Researcher: The surface this nanobody covers is a patchwork of helix, strand and loop on the FMN reductase (NADH) RutF.

The target sequence is: MDISVNHAPHIIPVIDRQAFRDGMSRVGAAVHIITTAGVAGRAGFTATAVTSVSDDPPTVLVCLNRTGRTASVLTENQVFCVNTLAAAHQPLADVFAGRGGLAGEERFGHGEWDSLATGAPALVGALVAFDCRVVDFRPVATHQILIGQVEAVRLGPSQPALLYAERAYRQL

The starting nanobody is: EVQLVESGGGLVQPGRSLTLSCAASGFITSTTLMGWYRQAPGKQRELVAAIDSDSTYYADSVKGRFTISRDNAKNSIYLQMNSLRPEDTALYYCAAQEPLMSFTYWGQGTQVTVSS

This is the structural model for those sequences.
């Protein structure tokens, strides 16, 4: 039973994982690059598991795998920026998803990056950058949910958004 | 999509060694986060070891005894398990992180049993 952590003493049946993945493929999502910088260095990854939590205070969440360098670096730095991508950023989304084999600092050689309030890399020209400080996190199954309070927002040029649906990039 | 097929499990005596293999198909790169998890009867699935582009991670209970490695040409990861103990008995699963969605792909598991 894969998900019995933190539940009352009863078993929740696990549905077919392929059925779940097929269902999620129908849910179109904006594509972002999540970045961090600080004492542990810089890291970043492409993600769709991002959503607003509240506007009082301004709060977002991000899900990421609990394992690996990116999780360790982000957890140590305690800051992250959500860089929401335009359709034109698809090649950059591929770099930060690991296509082409680049990792760690090498990824930042692509795109133009500055910072806002926290020091986390903010993508110049992103549709929006939400610059966040981690205020909470919760491990769930293979992943962790990071709760970030937004310390700064930068809007970029209006242009078509990059989406992911049916296992492919789309634009809106 | 990713398919993962584990092999190499079996029955071994304490103190002996075993190598697990996981062959992956689908979109796997040298930066894909992959790893080994295990689940013993009555326990929750736990991380054993993981590998991303150039870093490895180990649970404390296996550090120094187990080594994870990757062969990108064969799209495979391995777990070298040395100095096996009865508490290492479990169903061992290969896992791979999907790059854009919060999915983890799992293999079917391979049983490792350490007993006299």
């Amino acid at each position: 039973m894969d998900i019995s952590v933190n539940h009352a003493p009863h078993i929740i049946p696990v549905i077919d994982r392929q059925a779940f993945r097929d269902g999620m493929s129908r849910v179109g999502a904006a594509v972002h690059i999540i970045t961090t910088a600080g004492v542990a260095g810089r890291a970043g990854f492409t993600a769709t598991a991002v959503t607003s939590v509240s506007d009082d205070p301004p709060t977002v969440l991000v899900c990421l795998n609990r394992t690996g360098r990116t999780a360790s670096v982000l957890t140590e730095n305690q800051v992250f920026c959500v860089n929401t991508l335009a359709a034109a950023h698809q090649p950059l989304a591929d770099v930060f998803a690991g296509r082409g084999g680049l990792a760690g600092e090498e990824r930042f050689g692509h795109g133009e990056w500055d910072s806002l309030a926290t020091g986390a890399p903010a993508l110049v020209g992103a549709l929006v950058a939400f610059d966040c400080r981690v205020v909470d996190f919760r491990p769930v199954a293979t992943h962790q949910i990071l709760i970030g309070q937004v310390e700064a927002v930068r809007l970029g040029p209006s242009q078509p958004a990059l989406l992911y649906a049916e296992r492919a990039y789309r634009q809106l | 999509e990713v398919q993962l097929v584990e092999s190499g499990g079996g029955l071994v005596q304490p103190g002996r060694s075993l190598t697990l293999s996981c062959a992956a198909s689908g979109f796997i790169t040298s930066t894909t986060l992959m790893g080994w998890y295990r689940q013993a009867p009555g326990k929750q699935r736990e991380l054993v070891a993981a590998i991303d582009s150039d870093s490895t991670y180990y649970a404390d209970s296996v550090k120094g005894r187990f080594t994870i490695s990757r062969d990108n040409a064969k799209n495979s990861i391995y777990l070298q398990m040395n100095s096996l103990r009865p508490e290492d008995t479990a169903l061992y699963y290969c896992a791979a992180q999907e790059p854009l969605m919060s999915f983890t792909y799992w293999g079917q598991g391979t049983q490792v049993t350490v007993s006299s």

Modeller: All the structures and binding effects here are predictions, as none of these nanobodies has been made or assayed. Numbering runs sequentially along each chain and follows no antibody scheme.

Researcher: In the binder's CDR3, P99 rests against target A97. What does P99->I do?

Modeller: The candidate is inferior by the score. Isoleucine keeps that contact and reaches target F45, but binder M101 loses target T48. Proline's rigidity may help shape the loop.

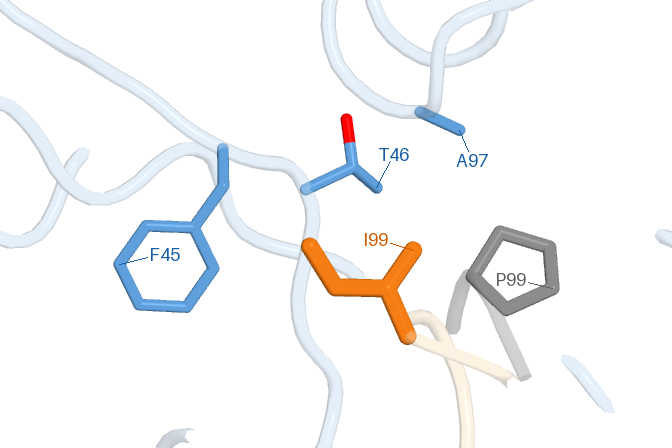
P99->I beside target F45, T46 and A97, with the old side chain gray, the new one orange and target residues blue. Each close-up shows one of several predicted models, with close polar atoms joined by dashes; a bond that most other predictions lack is treated as absent in the text.

Researcher: Binder Q97 hydrogen-bonds to target N65 and H143. What about Q97->L?

Modeller: By the score, it is inferior. Leucine still touches N65, but its side chain cannot form hydrogen bonds, which probably explains the drop. Binder M101 and W106 also lose target T48 and T142, respectively.

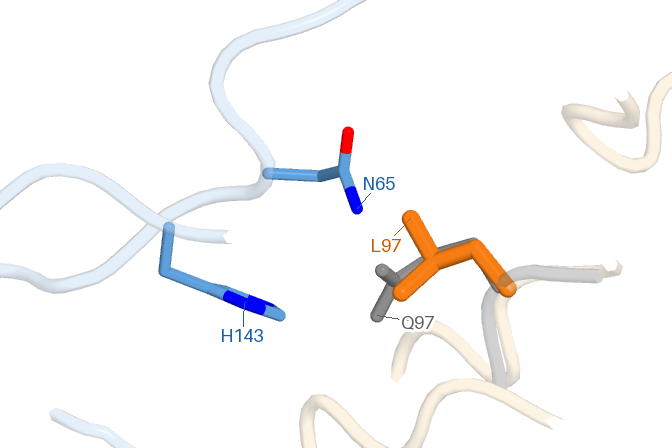
Q97->L with target N65 and H143.

Researcher: S30, in CDR1, only grazes target G101. And S30->F?

Modeller: It is about level by the score, so the working design keeps serine. The ring meets target A97 and R99, while binder T31 loses target G98 and G101, and binder T104 its bond to target T142. Gains and losses may cancel.

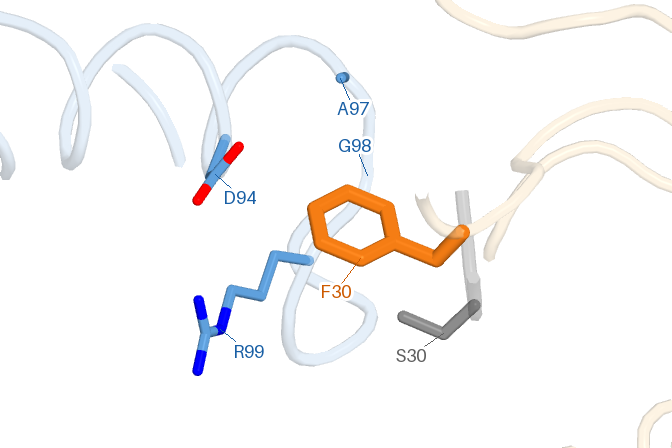
S30->F near target A97, G98 and R99, with the old binder laid onto the new pose.

Researcher: Binder L33 lies against target N65 and T67. How does L33->T fare?

Modeller: It comes out inferior by the score. Threonine only brushes T67, and seems too short to fill leucine's space.

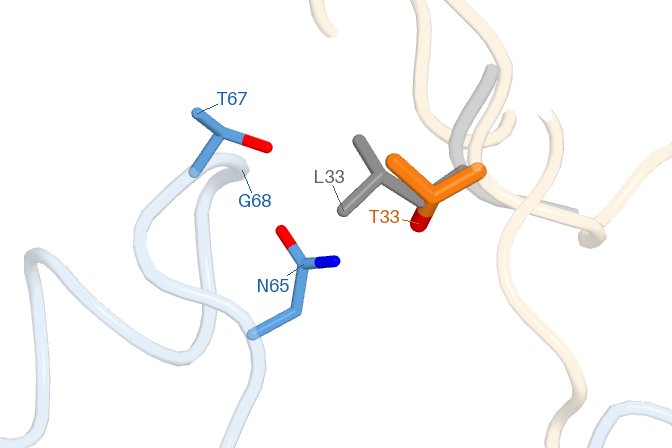
L33->T with target N65, T67 and G68.

Researcher: T31, in CDR1, hydrogen-bonds to the backbone of target G98 and touches target G101. What follows from T31->I?

Modeller: This candidate is far inferior by the score, with no reliable placement on the target. Isoleucine is branched like threonine but lacks the hydroxyl that likely anchors it to this loop.

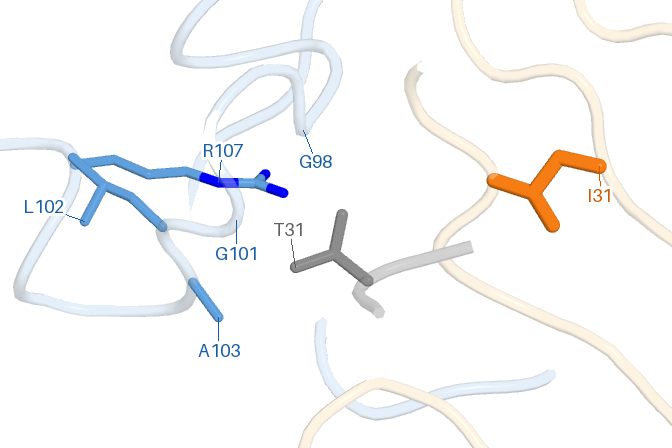
T31->I laid onto the earlier design's pose, near target G98, G101 and A103.

Researcher: Back at binder L33, against target N65 and T67, what about L33->D?

Modeller: That is inferior by the score. Aspartate makes no consistent contact. As with threonine, a shorter, more polar side chain appears to replace leucine's packing poorly.

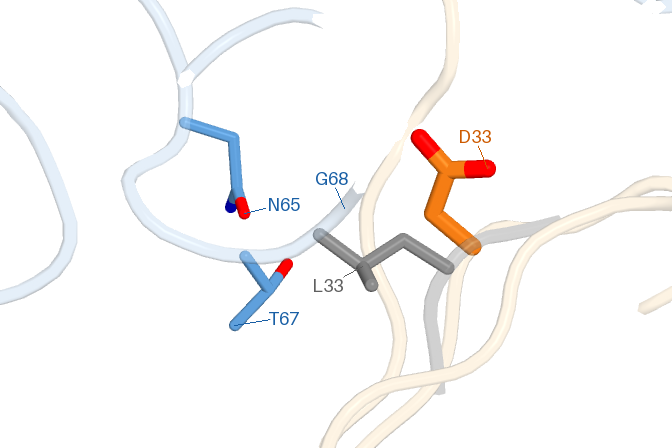
L33->D with target N65, T67 and G68.

Researcher: D52, in CDR2, hydrogen-bonds to the backbone of target R69. What happens with D52->L?

Modeller: By the score it is far inferior, and its binding pose is uncertain. Leucine is similar in size but cannot accept that hydrogen bond, which suggests the bond matters.

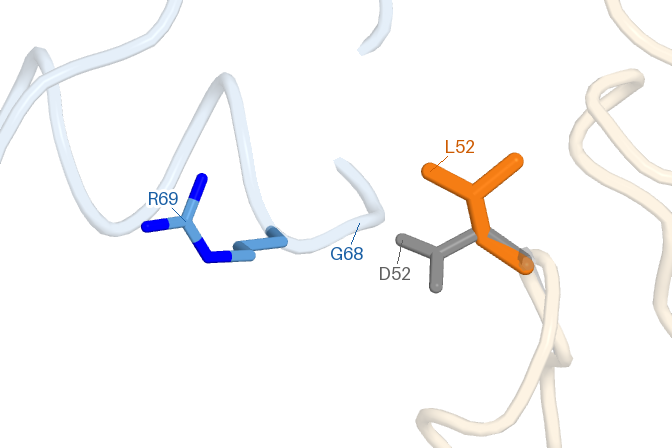
D52->L laid onto the earlier design's pose, beside target G68 and R69.

Researcher: S102, in CDR3, sits against target H143. How about S102->K?

Modeller: The result is far inferior by the score, and no dependable pose emerges. A long, charged side chain may be hard to accommodate against the target's strands.

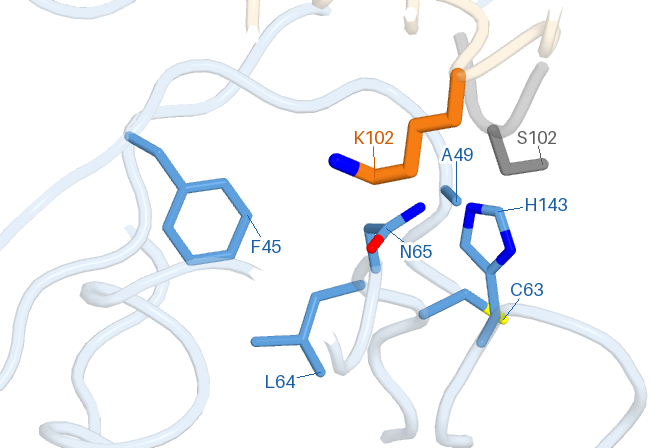
S102->K among target F45, C63, N65 and H143.

Researcher: Binder L100 nestles against target T46, Y164 and Y169, and its backbone hydrogen-bonds to target T48. What does L100->N give?

Modeller: A candidate far inferior by the score, whose position on the target is unresolved. A polar amide is probably a poor substitute for hydrocarbon against those tyrosine rings.

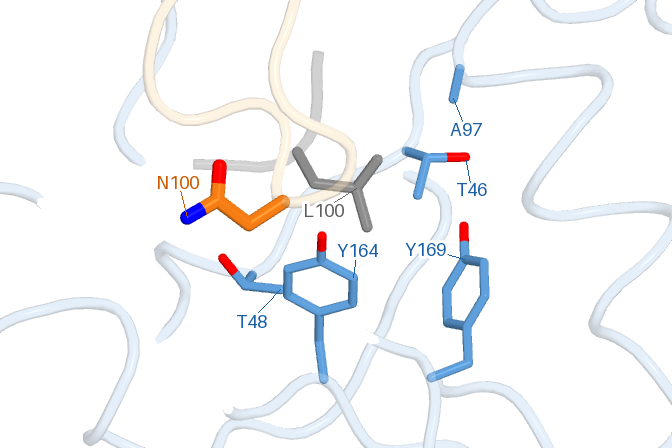
L100->N with target T46, T48, Y164 and Y169.

Researcher: And S102->Y, where the binder's serine touches target H143?

Modeller: It is far inferior by the score and cannot be placed with confidence. Tyrosine shares lysine's bulk without its charge, pointing to limited room.

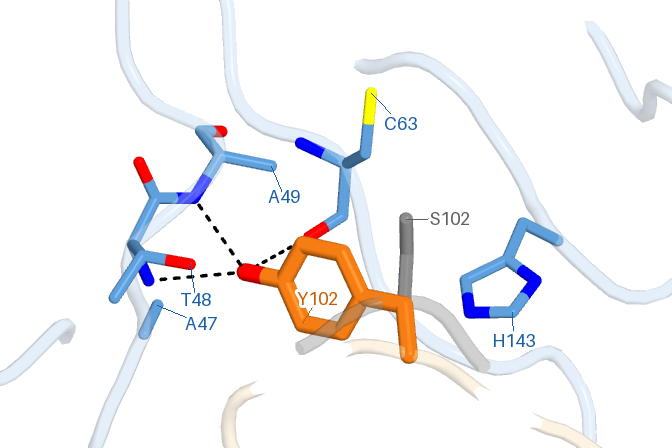
S102->Y among target A47, A49, C63 and H143.

Researcher: What about T31->M, at the binder's contact with target G98 and G101?

Modeller: By the score, far inferior, with no trustworthy pose. Methionine is flexible and unbranched, so the missing hydroxyl looks a likelier shared cause than isoleucine's shape.

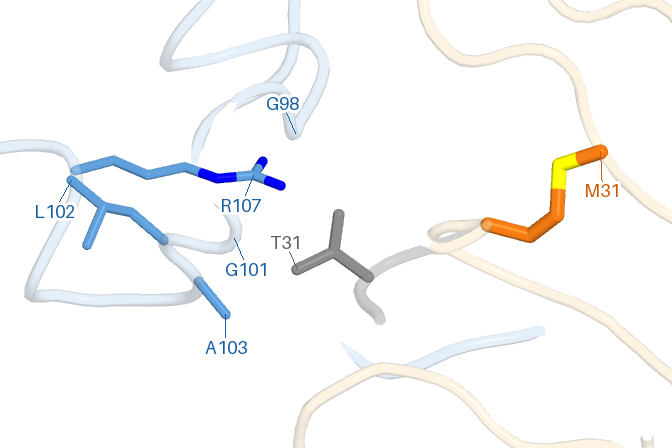
T31->M laid onto the earlier design's pose, near target G98, G101 and A103.

Researcher: Take binder S102 again, next to target H143. How does S102->H do?

Modeller: It is inferior by the score. Histidine touches target F45 and A47, bonds to the backbone of target T46, and through its own backbone bonds to H143. However, binder Q97, L100 and T104 each lose a contact, so fitting the ring may displace its neighbours.

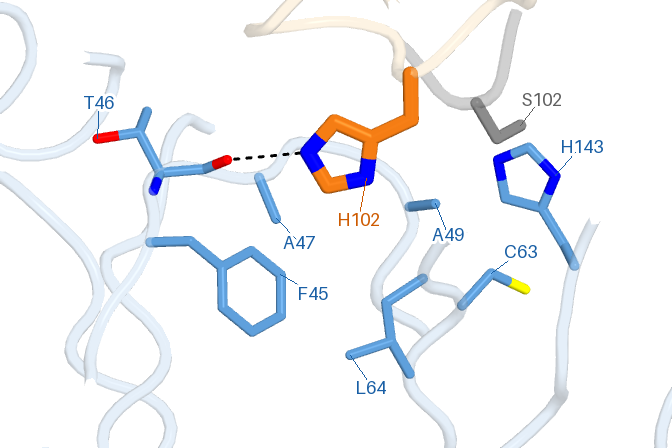
S102->H among target F45, T46, A47 and H143.

Researcher: And T31->H, replacing the binder threonine that bonds to target G98?

Modeller: That candidate is inferior by the score. Histidine still touches target G101, and binder S53 gains target A103, but the G98 bond disappears, as do contacts from binder Q97 and W106. Histidine's polarity may explain why it costs less than isoleucine or methionine.

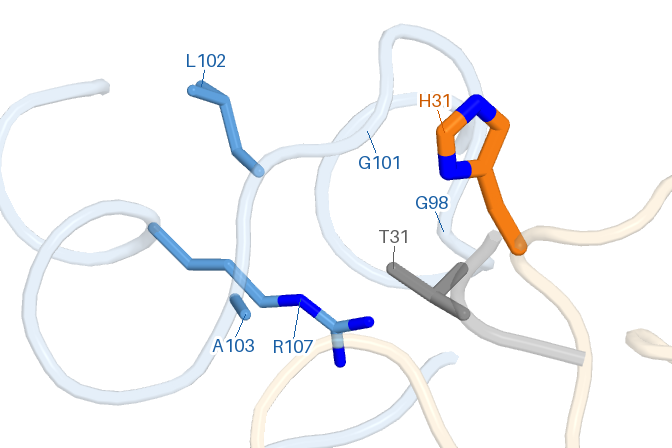
T31->H near target G98, G101 and A103.

Researcher: Binder L100 contacts target T46, T48, Y164 and Y169. What does L100->I do?

Modeller: It is superior by the score and becomes the working design. Isoleucine keeps the tyrosine contacts and the backbone bonds to T48. Binder S102 now hydrogen-bonds to target H143 in place of binder Q97, while binder T104 loses its bond to target T142. Branching nearer the backbone may reseat the loop while keeping it hydrophobic.

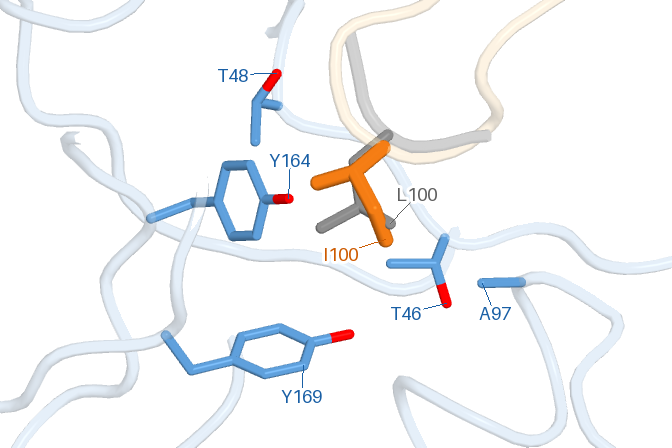
L100->I with target T46, T48, Y164 and Y169.

Researcher: F103, in CDR3, leans on the target's helical F20, R21 and M24. What about F103->L?

Modeller: By the score it is superior, so it joins L100->I in the working design. Leucine covers the same residues. Binder Y37, Y57 and T104 gain contacts with target T142, T67 and R21, respectively, while binder I100, M101 and S102 give some up. A smaller hydrophobic group may let the nanobody settle more comfortably.

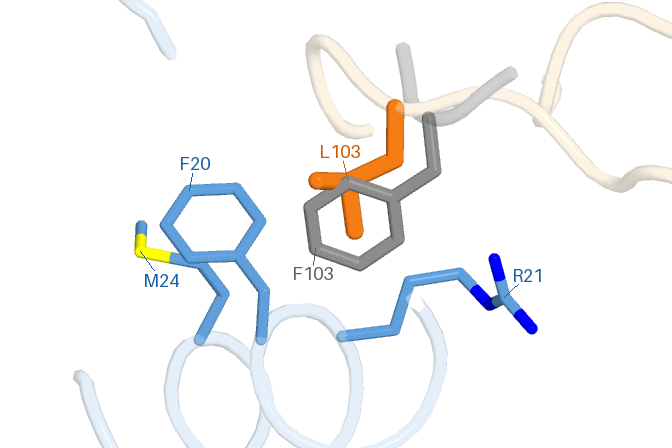
F103->L against target F20, R21 and M24.

Researcher: With binder L103 now on target F20, R21 and M24, how does L103->R fare?

Modeller: It is far inferior by the score. Arginine retains only M24, although binder I100, M101 and S102 recover their contacts. A positive charge probably suits neither this greasy patch nor the nearby R21.

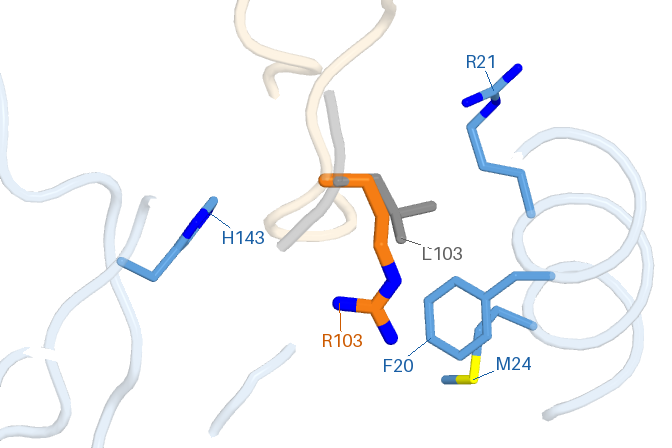
L103->R with target F20, R21, M24 and H143.

Researcher: M101, in CDR3, touches target M24 and Y164. And M101->Q?

Modeller: This candidate is superior by the score, and the edit is kept. Glutamine stays against Y164 and hydrogen-bonds to the backbone of M24. The backbones of binder I100 and S102 regain bonds to target T48 and H143, though I100 leaves target Y169. The likely advantage is a reach like methionine's with a polar tip.

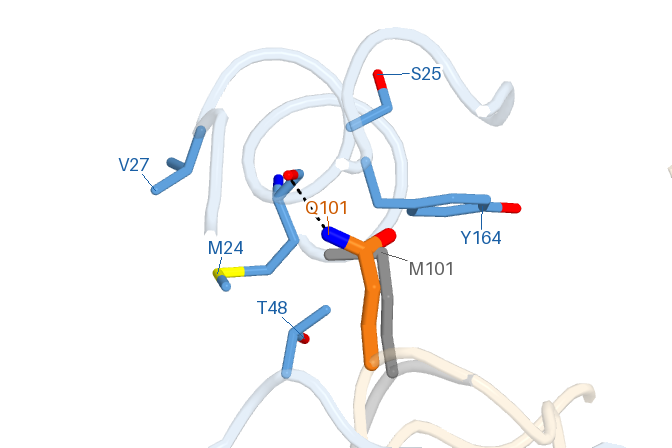
M101->Q near target M24, S25, T48 and Y164.

Researcher: Which design is best overall?

Modeller: The one carrying L100->I, M101->Q and F103->L. It is far superior to the start by the score, and its interface is predicted with confidence.

Its sequence is: EVQLVESGGGLVQPGRSLTLSCAASGFITSTTLMGWYRQAPGKQRELVAAIDSDSTYYADSVKGRFTISRDNAKNSIYLQMNSLRPEDTALYYCAAQEPIQSLTYWGQGTQVTVSS

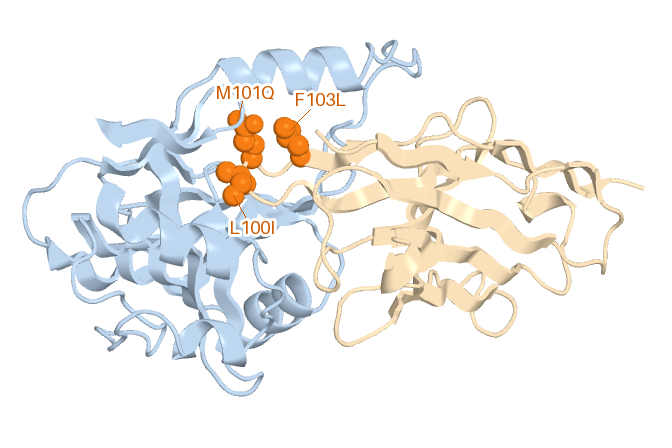
The whole final complex, with the target pale blue, the binder pale orange and side chains that differ from the start as orange spheres.

Researcher: So what does this target want from a binder?

Modeller: In CDR3, the predictions favor hydrophobic I100 against target T46 and Y164, with its backbone bonded to target T48, and compact, hydrophobic L103 on the target helix. Between them, they favor the amide of Q101 reaching the backbone of target M24, and a small S102 beside target H143. Binder P99 and Q97 are preferred to their replacements, though the evidence there is thin.

Elsewhere, they favor binder T31 and D52 hydrogen-bonding to the target backbone at G98 and R69, and binder L33 filling the space by target N65 and T67. They argue against hydrophobic replacements at binder positions 31 and 52, short polar groups at 33 and 100, bulk at 102 and positive charge at 103.